# Design review of a nanobody against a Lactobacillaceae MarR regulator

Target, a MarR family winged helix-turn-helix transcriptional regulator, possibly a single domain of it: MYFQISKYLGAIYRKSKIEINQQIQDLGVRATQGDLILFINDNPGLTQKQISKMMVLDASLVGRDIQKLIDNAYVIRHSTVQGYRTNSIFLTDKGVKLAHTLQAIIESWWYNCLSQDKSVDEPALAVQLANLYHNVIDLKP

Starting nanobody (VHH): EVQLVESGGGLVQTGDSLRLSCAASGSIFAIYSMAWFRQAPGKQRELVARVNTFGITEYADFAKVRFTISRDTAKQTVYLQMSSLRPEDTAVYYCAVPVSYDQYWGQGTQVTVSS

Computed backbone of the complex, before any changes:
């Protein structure tokens, strides 16, 4: 059973990225950059290291994508936080507007995906995935 | 359908403390960041504080010193501890999931601070 979990999660994720990229190509961002924008919107004020750990992404990849998002004025890095001497990452107003558009697209994709099978308990699935995510993530810097 | 239920509002005097509670369903509490907003008469609704599912918090500037947001996982409840209350804190306080596509809002709880 456990190999099947890995197989299905991987395929569903890849399919979601392909189809979301097709929907957002006129917005000038890739679906993986869109995930980053949505994550920052939900978790403002984190460092790149914290973002990389929480999203389980390669630190170099996150760094390059954050810099591209800064260059396009979606993201800003603040160097000064009293009590925390870190480069904290936030969305700009432009970034927040893009985050709302991306969220609607991703929500619609999952709604259409899940509504085809009434046997799926969507709240239970979401809670189980969230619990598994928290079990596998180590937030110690 | 799952609701956010605020409680703990009321009439208090300047300098008093008050704790607001937001009871949430297990699914909302487990998967979403949660926040407190407030709306004073004739003003726009504004963020007070937010907390994510790891307990990482963010505060509006006016709230940083006097207010504390926290989570109680056992009770599936988010709290807003308000201290040193002032008349300008008078508002309806809302519990919310601020970044969800579906957006969940409570009905609000009135906090009134008399001079």
């Amino acid at each position: 059973m456990y190999f099947q979990i890995s197989k299905y999660l991987g395929a569903i994720y890849r399919k979601s990225k392909i189809e979301i990229n097709q929907q957002i190509q006129d917005l000038g961002v890739r679906a993986t950059q869109g995930d980053l924008i949505l994550f920052i919107n939900d978790n403002p004020g984190l460092t790149q290291k914290q973002i990389s750990k929480m999203m389980v992404l390669d630190a170099s990849l996150v760094g390059r994508d954050i810099q591209k998002l800064i260059d396009n004025a979606y993201v800003i890095r603040h160097s000064t936080v009293q009590g925390y001497r870190t480069n904290s990452i936030f969305l700009t107003d432009k970034g927040v507007k893009l985050a709302h558009t991306l969220q609607a697209i991703i929500e619609s994709w999952w709604y259409n995906c899940l509504s085809q099978d009434k046997s799926v308990d969507e709240p239970a699935l979401a809670v189980q995935l969230a619990n598994l995510y928290h079990n596998v993530i180590d937030l110690k810097p | 359908e799952v609701q956010l239920v605020e409680s703990g509002g009321g009439l208090v005097q300047t300098g008093d403390s008050l704790r607001l509670s937001c009871a949430a369903s297990g699914s909302i509490f487990a998967i979403y960041s949660m926040a407190w907003f407030r709306q004073a008469p004739g003003k726009q609704r504004e963020l007070v504080a937010r907390v994510n599912t790891f307990g990482i918090t963010e505060y509006a500037d006016f709230a940083k010193v006097r207010f504390t947001i926290s989570r109680d996982t056992a009770k599936q409840t988010v709290y807003l501890q308000m201290s040193s209350l002032r008349p300008e804190d008078t508002a309806v306080y809302y519990c919310a999931v601020p970044v969800s596509y579906d957006q969940y809002w409570g009905q609000g709880t009135q906090v009134t601070v008399s001079s």

The site combined a target loop around D42, N43, P44 and L46 with the C-terminal stretch from A126 to L139. The nanobody's CDR2 spanned both and also reached target M54. CDR1 met target D42, A126 and V127, while CDR3 lay against the helix bearing Q103, A104 and E107. Numbering is sequential along each chain and follows no antibody scheme.

All structures and effects on binding were computed with a model, not measured. Each mutant was built on the best design so far, called the working design, and compared with it.

## F54S

Binder F54 in CDR2, which rested against target M54, Y133, H134, I137 and L139, was changed to serine. The mutant scored far below the starting design and was dropped. It could not be placed reliably on the target, probably because a small polar side chain left this largely hydrophobic patch uncovered.

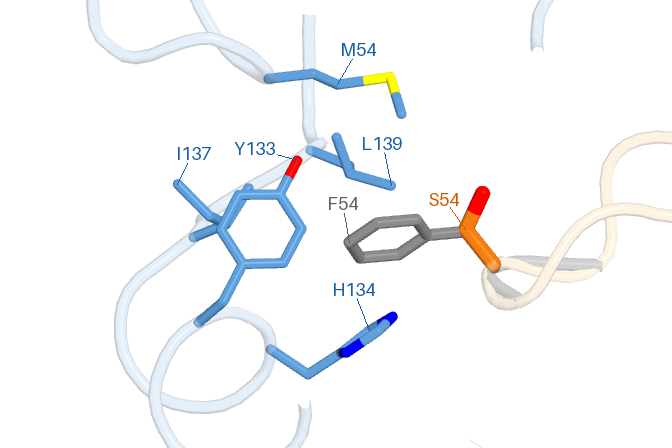
F54S overlaid on the earlier pose, with the old side chain in gray, the new one in orange and target M54, Y133, H134, I137 and L139 in blue. The close-ups each come from a single predicted structure, whose polar contacts are dashed; the text follows the consensus of the predictions, so the two can differ.

## A30Y

In CDR1, tyrosine replaced A30, whose methyl group touched target V127. This edit was expected to reduce affinity sharply and was not kept. No dependable binding pose emerged, suggesting too little room for a large ring beside that helix.

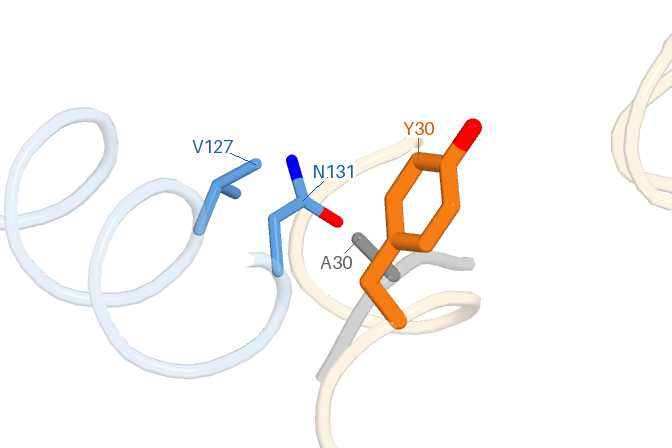
A30Y beside target V127 and N131.

## T53W

Binder T53, a CDR2 residue hydrogen-bonded to target H134, became tryptophan. Predicted affinity fell steeply, so threonine stayed. The modelled complex was uncertain, but the bulky indole plausibly crowded the site while removing a hydroxyl suited to the histidine.

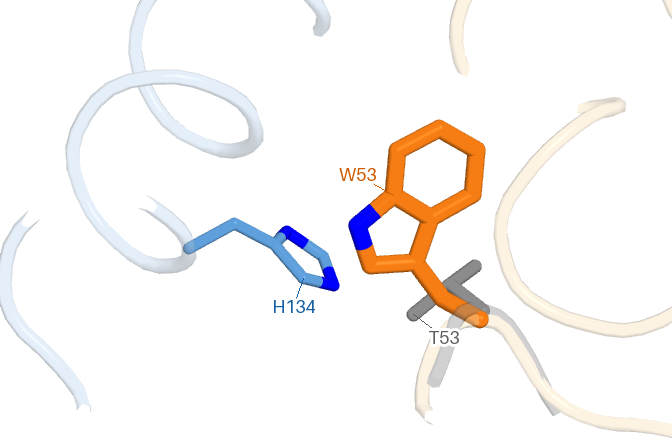
T53W overlaid on the earlier pose, with target H134.

## I56F

Phenylalanine replaced CDR2 residue I56, which lay against target L46. The mutant scored far above the starting design and became the working design. The ring kept L46 and extended to target Q50, L139, K140 and P141, while binder V99 gained contact with target N41. A longer, flat side chain apparently bridged the space between L46 and the target's C-terminal tail.

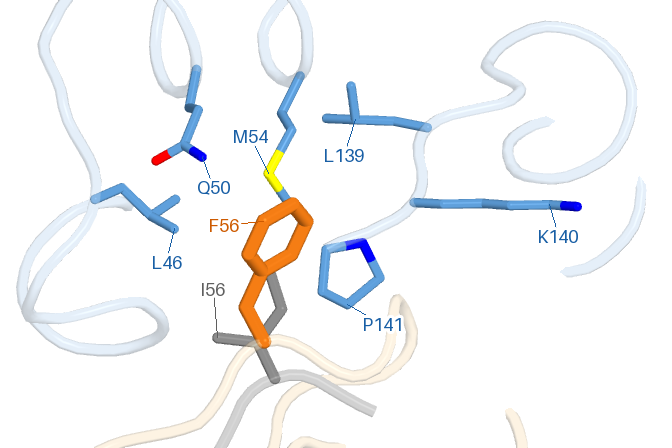
I56F among target L46, Q50, M54, L139, K140 and P141.

## I31F

The same substitution was made at I31 in CDR1, which contacted target A126 and V127. Here a large loss of affinity was predicted, and isoleucine was retained. The mutant had no reliable pose. Isoleucine may already have filled the space against this helix, leaving a rigid ring nowhere to go.

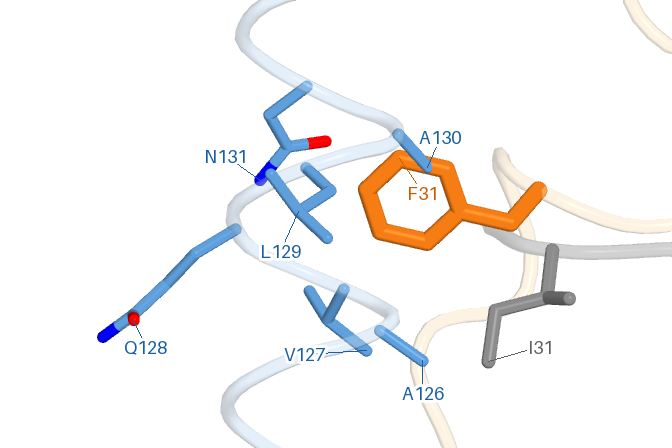
I31F overlaid on the earlier pose, with target A126 through N131.

## S33V

Binder S33 in CDR1 hydrogen-bonded to both the backbone and side chain of target D42. With valine in its place, the mutant scored far below the working design and was set aside. Valine touched D42 without those bonds, and binder A30 and V99 lost contact with target V127 and N41, respectively. The likely cost was covering a carboxylate while taking away its hydroxyl partner.

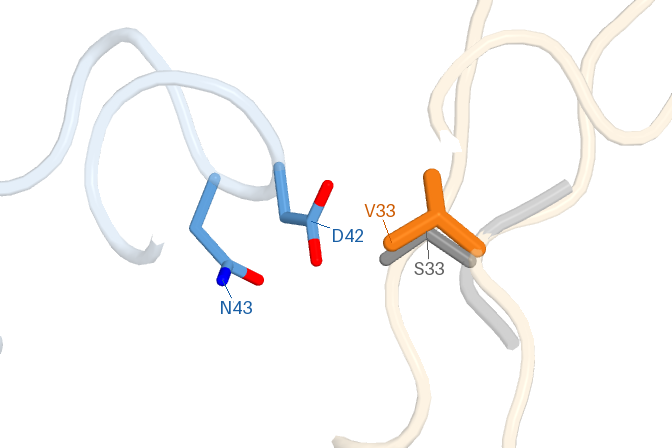
S33V next to target D42 and N43.

## E58S

CDR2 residue E58, which leaned on target P44 and F90, was shortened to serine. The edit was expected to enhance affinity and joined I56F in the working design. Serine only grazed P44 and F90, but binder R50 gained a salt bridge with target D42 and a hydrogen bond to its backbone. Removing a nearby negative charge may have freed the arginine to engage the target. That apparently outweighed the loss of contacts from binder F54, V99 and Y101 to target L139, N41 and A104, respectively.

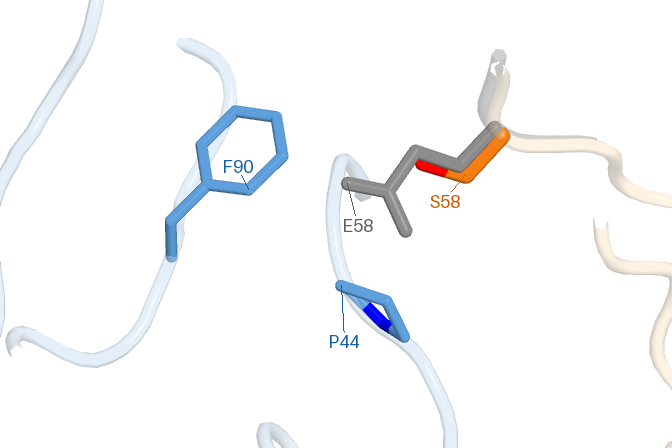
E58S with target P44 and F90.

## F54Y

Tyrosine added a hydroxyl to binder F54, which now sat against target M54, Y133, H134 and I137. The mutant scored far below the working design and was discarded. Y54 hydrogen-bonded to Y133 and traded I137 for L139, but binder F56 lost target Q50 and L139, and binder V99 lost its backbone hydrogen bond to target Q103. Accommodating the hydroxyl seems to have disturbed the wider interface.

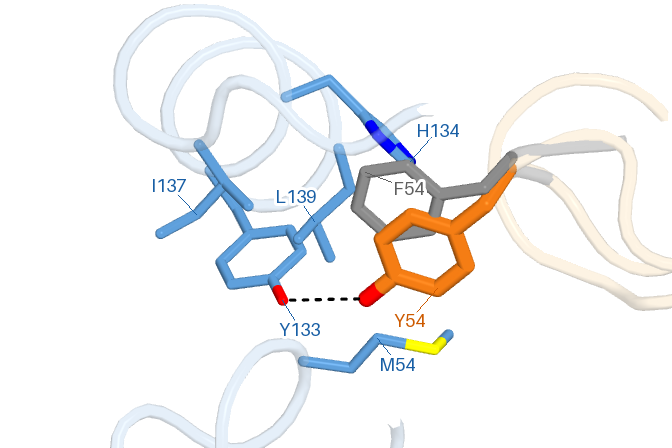
F54Y among target M54, Y133, H134, I137 and L139.

## N52H

Histidine was substituted for N52, the CDR2 residue hydrogen-bonded to target N43. Modelled affinity dropped heavily, and asparagine remained. The mutant's placement was too uncertain to interpret, though the larger ring may have been unable to reproduce the amide's bonding geometry.

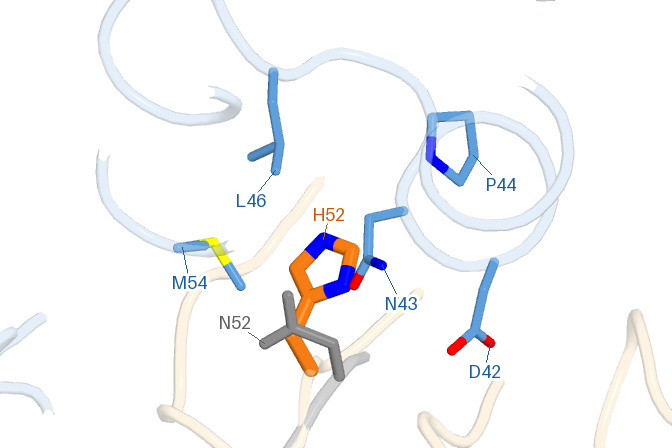
N52H near target D42, N43, P44, L46 and M54.

## V99K

In CDR3, V99 touched target D42 and made a backbone hydrogen bond to target Q103. Changing it to lysine was expected to reduce affinity greatly, so the edit was rejected. K99 merely brushed target N41, V96 and Q103 and formed no salt bridge with D42. The long, charged side chain probably seated the loop less well than compact valine, despite added contacts from binder F54 and Y101.

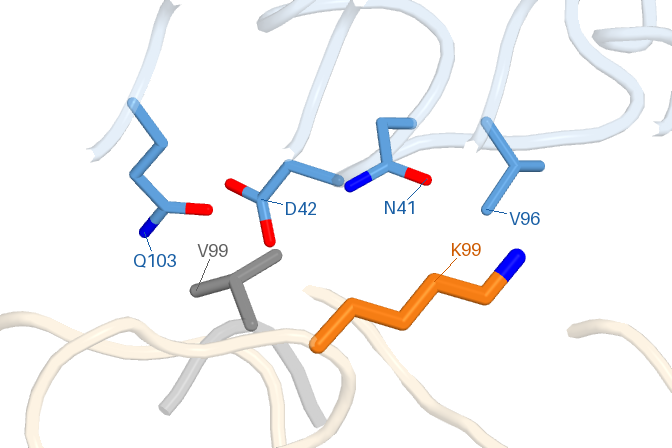
V99K with target N41, D42, V96 and Q103.

## S100G

The neighbouring CDR3 residue S100, in only faint contact with target Q103, became glycine. This mutant scored far below the working design and was not carried forward. The faint contact persisted, but binder V99 lost its backbone hydrogen bond to Q103, even as it gained target N41 and binder F54 regained target L139. Glycine's flexibility may have loosened the loop shape supporting that bond.

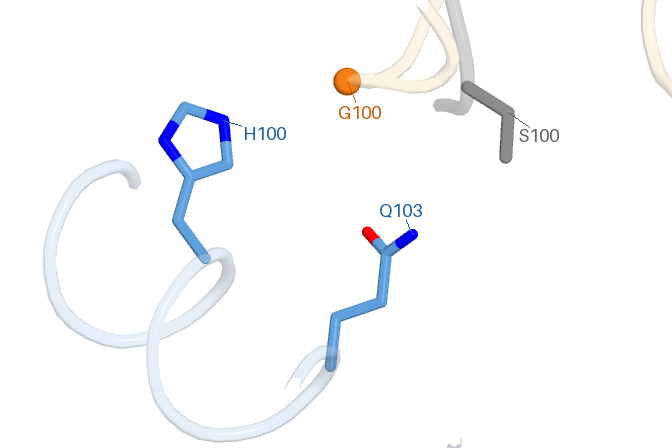
S100G beside target H100 and Q103.

## F56Y

Binder F56, spanning target L46, Q50, L139, K140 and P141, was changed to tyrosine. The result scored below the working design, which kept phenylalanine. Y56 held L46 and Q50 and reached target M54, but lost L139 through P141. The hydroxyl likely steered the ring away from the tail.

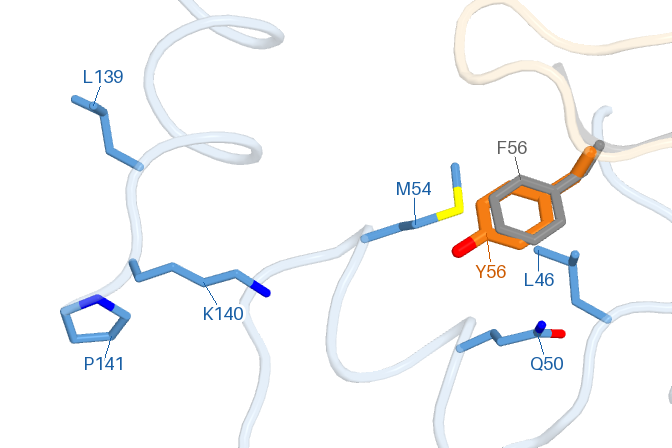
F56Y among target L46, Q50, M54, L139, K140 and P141.

## S33V on I56F/E58S

Valine again replaced binder S33, which still hydrogen-bonded to the backbone and side chain of target D42. Predicted affinity was much lower, and serine stayed. V33 touched D42 without bonding to it, and binder R50 lost its hydrogen bonds to the backbone of target N41 and D42. Binder A30 traded target V127 for a backbone hydrogen bond to H134, and binder F54 and Y101 added contacts, but these apparently could not replace the polar network.

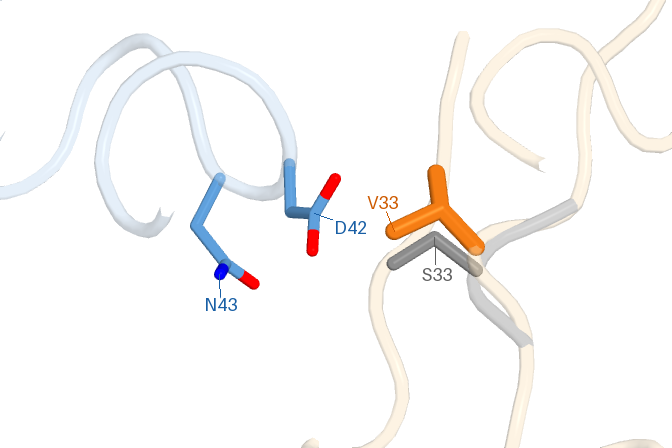
S33V in the I56F/E58S design, with target D42 and N43.

## F56R

Arginine took the place of binder F56, whose ring linked target L46 and Q50 with L139 through P141. The edit was expected to reduce affinity substantially and was dropped. R56 retained only L46, and binder S33 lost its hydrogen bond to the backbone of target D42. A flexible, positive side chain was probably a poor substitute for a nonpolar ring, particularly near target K140.

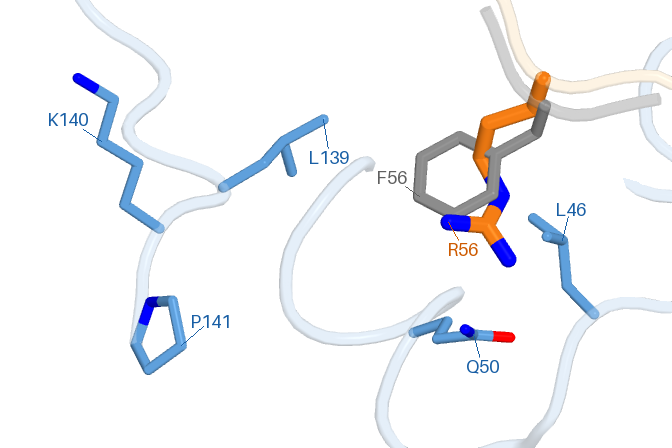
F56R with target L46, Q50, L139, K140 and P141.

## T53S

Serine removed the methyl group of binder T53, a residue that both hydrogen-bonded to and pressed against target H134. The mutant scored below the working design and was not adopted. The hydrogen bond survived but the packing did not, while binder Y101 gained target A104 and E107. Together with T53W, this suggested that threonine was about the size the position could use.

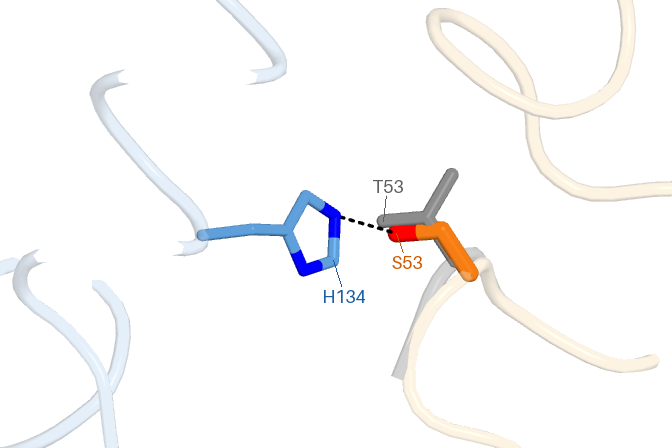
T53S beside target H134.

## I56F/E58S and what the target wants

The best design overall was I56F/E58S, which scored far above the start and had a confidently predicted interface.

Final sequence: EVQLVESGGGLVQTGDSLRLSCAASGSIFAIYSMAWFRQAPGKQRELVARVNTFGFTSYADFAKVRFTISRDTAKQTVYLQMSSLRPEDTAVYYCAVPVSYDQYWGQGTQVTVSS

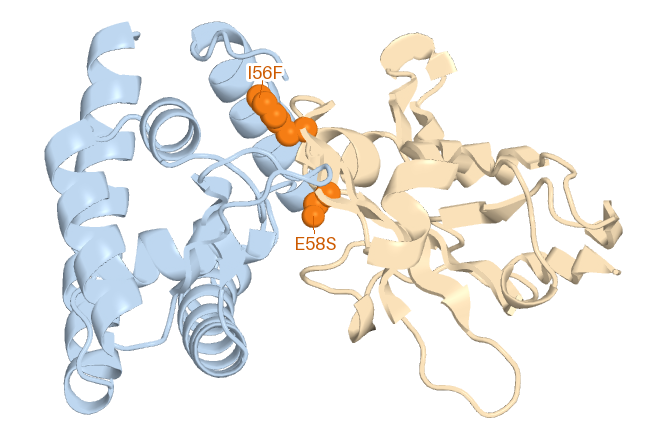
The final complex, with the target in pale blue, the binder in pale orange and the I56F/E58S side chains as orange spheres.

The predictions favored phenylalanine at binder positions 54 and 56, the first against target M54, Y133, H134 and I137, the second joining target L46 and Q50 to the tail. Even tyrosine scored lower at both.

Around target N41 through N43, they favored polar partners: serine at binder 33, asparagine at 52 and arginine at 50, with serine preferred to glutamate at 58. R50 was never edited, so its role was inferred from contacts. Threonine at 53 offered target H134 both a hydroxyl and packing. In CDR3, V99 and S100 were preferred, apparently preserving the backbone bond to target Q103, whereas extra contacts from binder Y101 never accompanied an improvement.

On these predictions, a binder should keep compact nonpolar residues against target A126 and V127. It should avoid rings at 30, 31, 52 and 53, positive charge at 56 and 99, glycine at 100, and nonpolar contact in place of hydrogen bonds to target D42.